The target is a GNAT family N-acetyltransferase from Acetobacterium, or possibly one domain of it. The site combines its N-terminal helix and neighbouring strands with a loop and helices further along the chain. The binder is a nanobody, numbered sequentially rather than by an antibody scheme. Every structure and outcome here is computed, not measured.

Target: MGDIMETIHEGKNKFYIGADEDDPIAQVNFSLENENKIVIEHVYVSRELREQGIGKILVEKMVDYAREEHKKITSRCSYADEILTKNKEYADIYEQQ

Starting binder: QVQLVESGGGLVQAGDSLRLSCAASGLTSNILAMGWFRQAPGREREFVASIFWNGPGSYGTDSVKGRFAISRDNAKNTMYLQMNSLKPEDTAVYYCAALDPDSRSKRYDYWGQGTQVTVSS

Substitutions are always in the binder, and the starting design is the first running best.

Introduced together, tryptophan in place of Ile31 and glycine in place of Phe52 give a severely compromised predicted affinity. Ile31, in CDR1, has no stable contact, but Phe52, in CDR2, lies against target Gln52, Gly53, Ile54 and Ile57. The variant cannot be docked reliably, plausibly because glycine leaves that largely nonpolar patch uncovered.

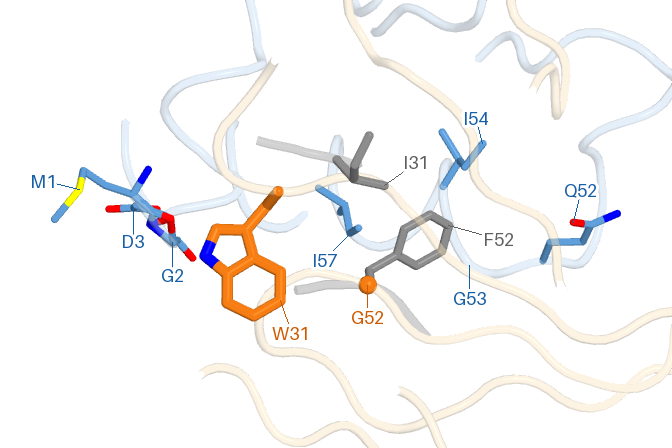
Trp31 and Gly52 on the earlier pose near target Gly2, Ile54 and Ile57, with old side chains gray, new ones orange and target residues blue. Here and below, any dashes link polar atoms that lie close in one sampled model; some don't hold up in repeat predictions, and the text doesn't count them.

With proline in place of Leu99 and threonine in place of Ser103, both in CDR3, the binder is a much weaker predicted hit than the running best. Leu99 rests on target Leu49, while Ser103 only grazes target Ala19 and Ile25. No convincing pose emerges; proline may both remove a hydrophobic contact and distort the loop's base.

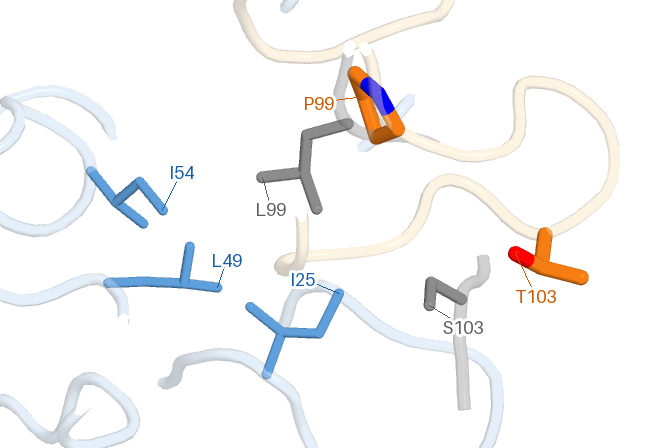
Pro99 and Thr103 on the earlier pose, near target Ile25, Leu49 and Ile54.

Introducing proline in place of Phe52 and aspartate in place of Arg104 (CDR3) is expected to lower binding sharply. The aromatic ring goes again, and Arg104, which leans on target Ala19, gives way to a negative charge near target Asp20. Either could explain why no dependable complex forms.

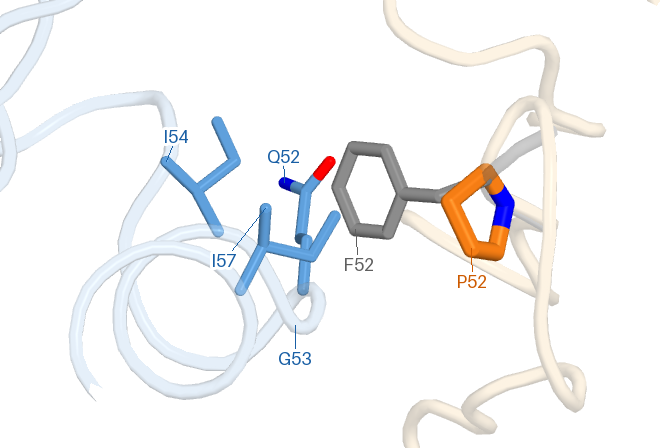
Pro52 on the earlier pose, beside target Gln52, Gly53, Ile54 and Ile57.

Carrying aspartate in place of Ser58 and histidine in place of Ser103, the binder is greatly impaired in modelled binding. Ser58, in CDR2, touches target Gln52, so aspartate might be repelled by neighbouring target Glu51. With no trustworthy pose, that remains a guess.

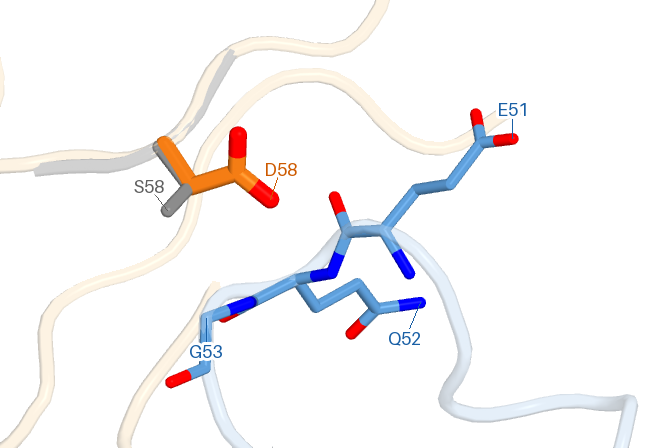
Asp58 on the earlier pose, near target Glu51, Gln52 and Gly53.

Threonine in place of Leu32 (CDR1) and histidine in place of Trp53 (CDR2) give a compromised predicted affinity. Thr32 meets target Thr7 instead of Ile4 and Ile17. His53 keeps target Ile4, but loses tryptophan's contacts with Met1 and Gly2, including a hydrogen bond to the Gly2 backbone. Smaller, more polar side chains seem to cover this greasy corner poorly.

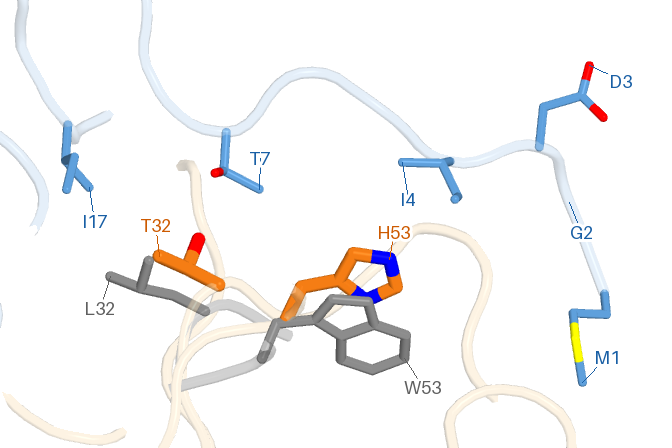
Thr32 and His53 with target Met1, Gly2, Ile4, Thr7 and Ile17.

With glycine in place of Ser58 and aspartate in place of Tyr108 (CDR3), the binder is a far weaker predicted hit. Tyr108 sits against target Leu49 and hydrogen-bonds to target Gln52. Aspartate is probably too short for either job, and the model settles on no pose.

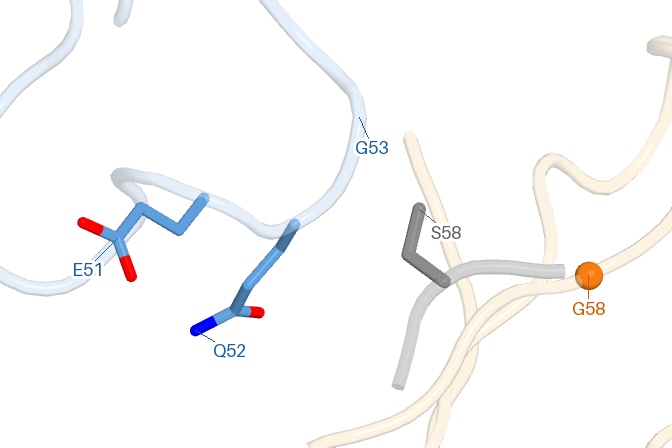
Gly58 on the earlier pose, near target Glu51, Gln52 and Gly53.

Introducing valine in place of Pro101 and tyrosine in place of Asp102, both in CDR3, is predicted to raise binding. Pro101 touches target Thr7 and makes a backbone hydrogen bond with Gly18; valine gives up that bond but adds target Ile17. Tyr102 keeps aspartate's hydrogen bond to target His9 and also covers Gly18 and Ala19. Nearby, binder Arg104 gains a salt bridge with target Asp20. Broader contact along this strand probably helps, and both substitutions enter the running best.

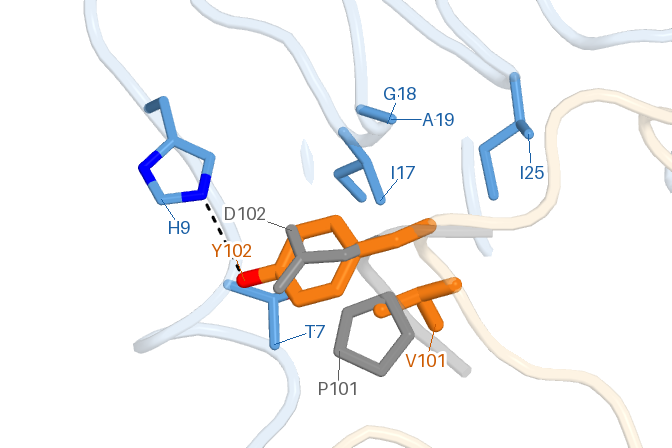
Val101 and Tyr102 with target Thr7, His9, Ile17, Gly18 and Ala19.

Carrying valine in place of Phe52 and tyrosine in place of Val101, the binder is impaired in predicted binding. Val52 holds target Ile4 and Ile57 but lets go of Ile54. Tyr101 finds only valine's partners, and binder Tyr102 loses target Gly18, so the extra bulk appears to buy nothing.

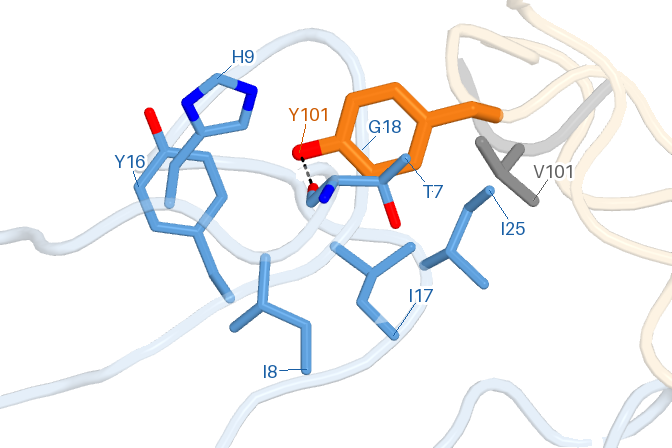
Tyr101 with target Thr7, His9, Ile17 and Gly18.

Leucine in place of Val101 and phenylalanine in place of Tyr108 give a badly compromised computed affinity. Both look conservative, yet no reliable pose is found. Phenylalanine lacks the hydroxyl that bonds to target Gln52, and leucine may fit less neatly against target Thr7 and Ile17.

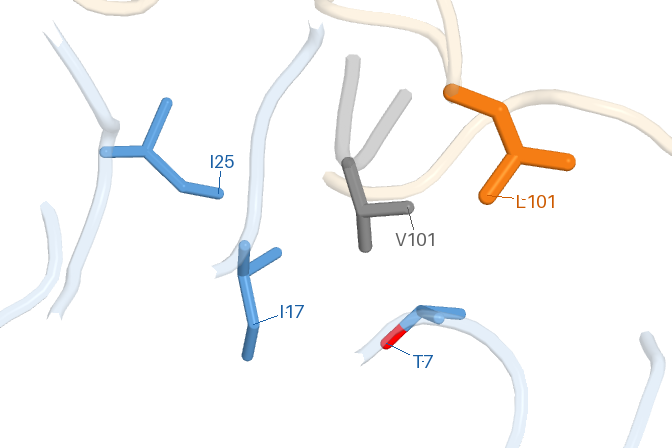
Leu101 with target Thr7, Ile17 and Ile25.

With phenylalanine in place of Val101 and histidine in place of Lys106 (CDR3), the binder is a weaker predicted hit. Phe101 touches target Thr7 but misses Ile17. His106 hydrogen-bonds to target Asp23 and Ser46, but lysine's salt bridge to Asp23 is gone. The new bonds apparently do not offset these losses.

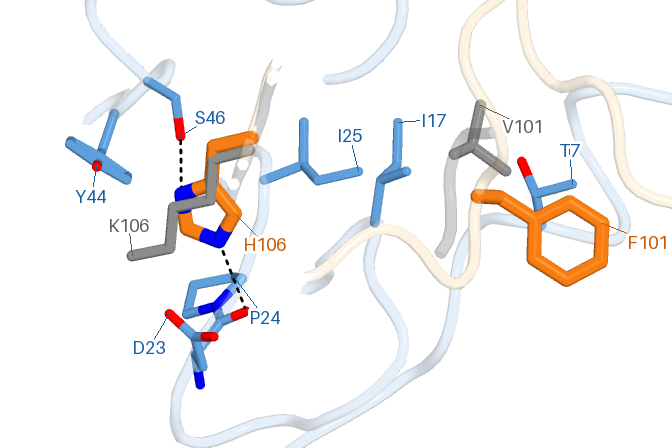
Phe101 and His106 with target Thr7, Ile17, Asp23 and Ser46.

Introducing glutamine in place of Ser29 (CDR1) and isoleucine in place of Tyr108 is expected to lower binding steeply. Ser29 merely brushes target Gly2, so suspicion falls on isoleucine, whose side chain cannot hydrogen-bond to target Gln52. The complex cannot be modelled with confidence.

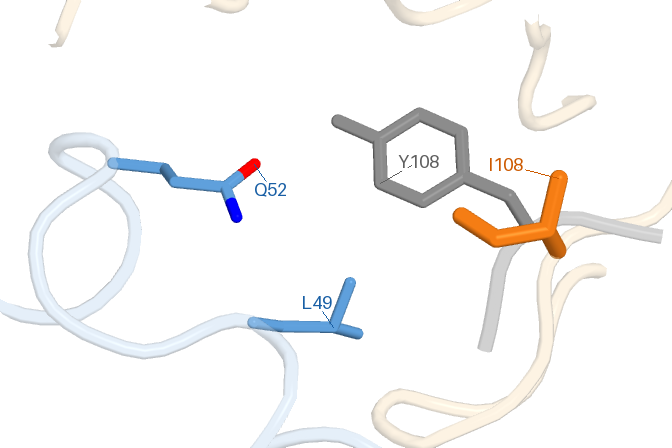
Ile108 on the earlier pose, near target Leu49 and Gln52.

Carrying histidine in place of Thr28 and isoleucine in place of Ser29, the binder is impaired in modelled binding. Neither CDR1 position holds the target firmly before or after, so local contacts do not explain this. Further away, binder Arg104 loses its salt bridge to target Asp20.

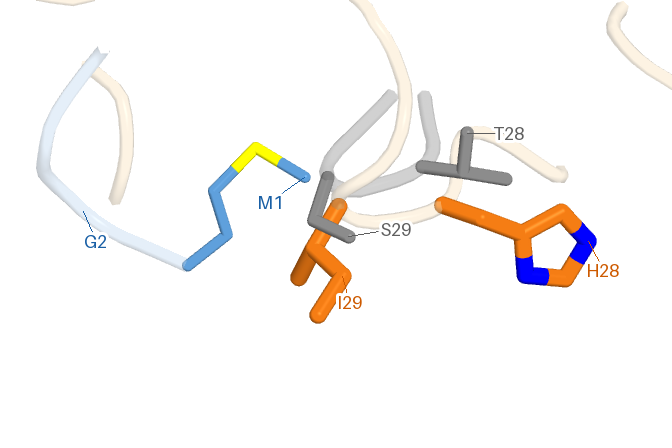
His28 and Ile29 near target Met1 and Gly2.

Threonine in place of Val101 and tryptophan in place of Tyr108 give an improved predicted affinity. Threonine has valine's shape plus a hydroxyl. It gives up target Ile17 but, through side chain and backbone, hydrogen-bonds to target His9 and the backbones of Thr7 and Gly18. Trp108 leaves target Leu49 yet keeps the bond to Gln52, while binder Ser50 gains one to that glutamine's backbone and binder Leu99 moves onto target Ile54. The polar network is a likely contributor, though neither substitution is tested alone. Both join the running best.

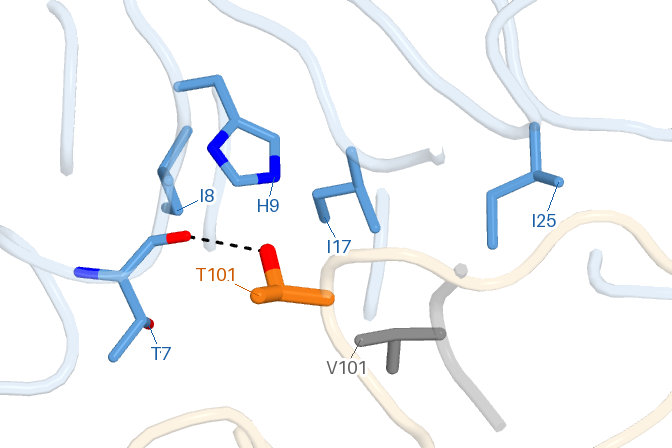
Thr101 with target Thr7, Ile8, His9 and Ile17.

With histidine in place of Leu32 and valine in place of Tyr102, the binder is a much weaker predicted hit. His32 keeps target Ile17 but trades Ile4 for Thr7, and Val102 touches target Ala19 rather than His9. Binder Thr101 also loses its bond to the target Thr7 backbone, suggesting that the network depends on its neighbours.

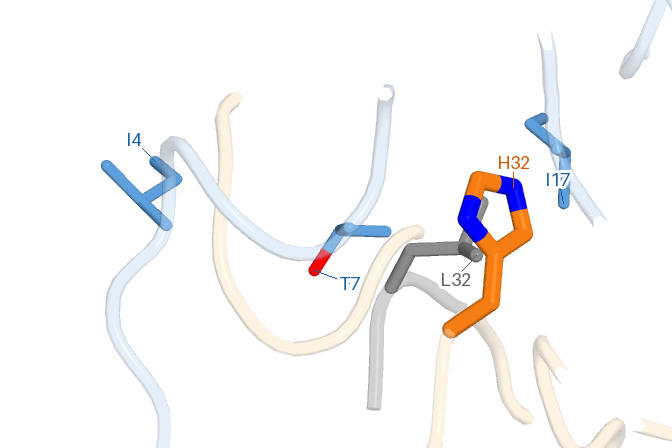
His32 with target Ile4, Thr7 and Ile17.

Introducing leucine in place of Ala33 (CDR1) and threonine in place of Ser58 is predicted to lower binding greatly. Unlike alanine, Leu33 reaches target Ile54, but binder Phe52 and Leu99 both lose that residue, as though crowded out. Thr58 drops serine's faint contact with target Gln52 and Gly53.

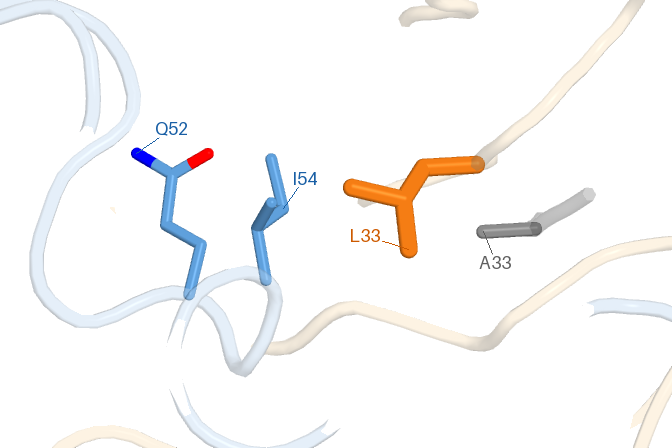
Leu33 with target Gln52 and Ile54.

Carrying tryptophan in place of Phe52 and glutamate in place of Arg107 (CDR3), the binder is heavily impaired in computed binding. Trp52 adds a hydrogen bond to the target Gln52 backbone and keeps Ile54 and Ile57, but loses Ile4 and Gly53. Arg107 skims target Leu49, whereas glutamate sits by the like-charged target Glu48. Poorer fit and repulsion are both plausible.

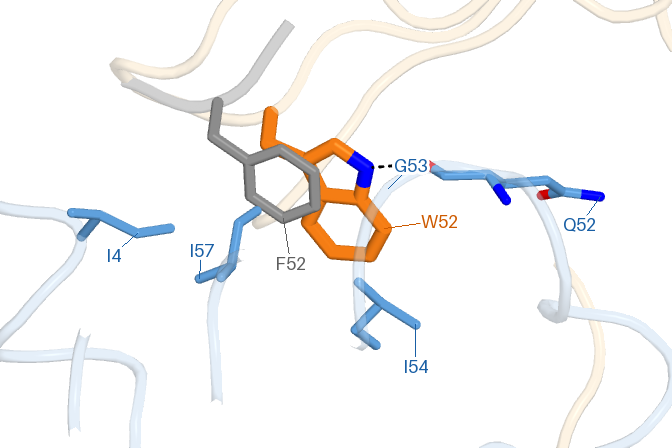
Trp52 with target Ile4, Gln52, Gly53, Ile54 and Ile57.

Lysine in place of Tyr102 and proline in place of Trp108 give a severely compromised predicted affinity. The ring against target His9 and the hydrogen-bond donor to target Gln52 vanish together, which may be why no credible pose remains.

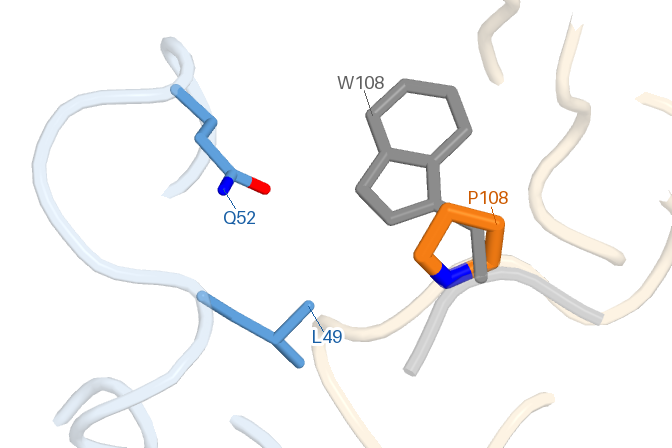
Pro108 on the earlier pose, near target Leu49 and Gln52.

With isoleucine in place of Phe52 and arginine in place of Ser105 (CDR3), the binder is a comparable predicted hit to the running best. Ile52 keeps target Ile4 and Ile57 but not Gly53 or Ile54, and Arg105 loses serine's light touch on target Ile25. The pose shifts: binder Thr101 loses some hydrogen bonds, while binder Asn54 forms new ones to target Ile4 and Thr7, perhaps compensating. Neither substitution is kept.

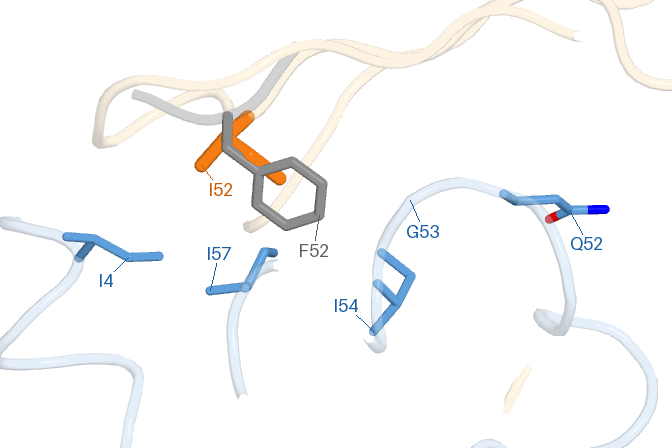
Ile52 with target Ile4, Gly53, Ile54 and Ile57.

The best design overall carries Thr101, Tyr102 and Trp108. It is predicted to bind far better than the start, with moderate confidence in the modelled interface.

Its sequence: QVQLVESGGGLVQAGDSLRLSCAASGLTSNILAMGWFRQAPGREREFVASIFWNGPGSYGTDSVKGRFAISRDNAKNTMYLQMNSLKPEDTAVYYCAALDTYSRSKRWDYWGQGTQVTVSS

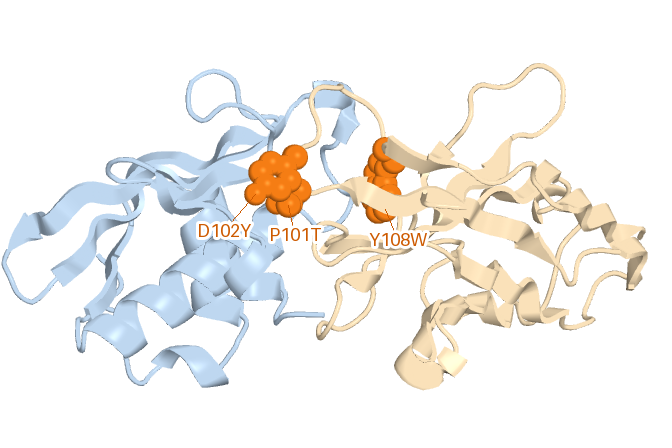
The whole final complex, with the target pale blue, the binder pale orange and side chains that differ from the start as orange spheres.

The predictions favor hydrophobic cover for target Met1, Ile4, Ile17, Ile54 and Ile57, supplied by binder Leu32, Phe52, Trp53 and Leu99. Phenylalanine spans its patch best, although isoleucine is tolerated in a shifted pose. Along target Thr7, His9 and Gly18, they favor a compact hydrogen-bonding threonine at binder position 101, a tyrosine at 102, and Arg104 reaching target Asp20. Target Gln52, flanked by binder framework residues Phe37 and Phe47, seems to want an aromatic hydrogen-bond donor at 108.

Since substitutions come in pairs, the warnings are inferences. The predictions argue against polar residues at binder position 32, extra bulk at 33 or 101, glycine or proline at 52, losing the donor at 108, and negative charges near the target's acidic residues.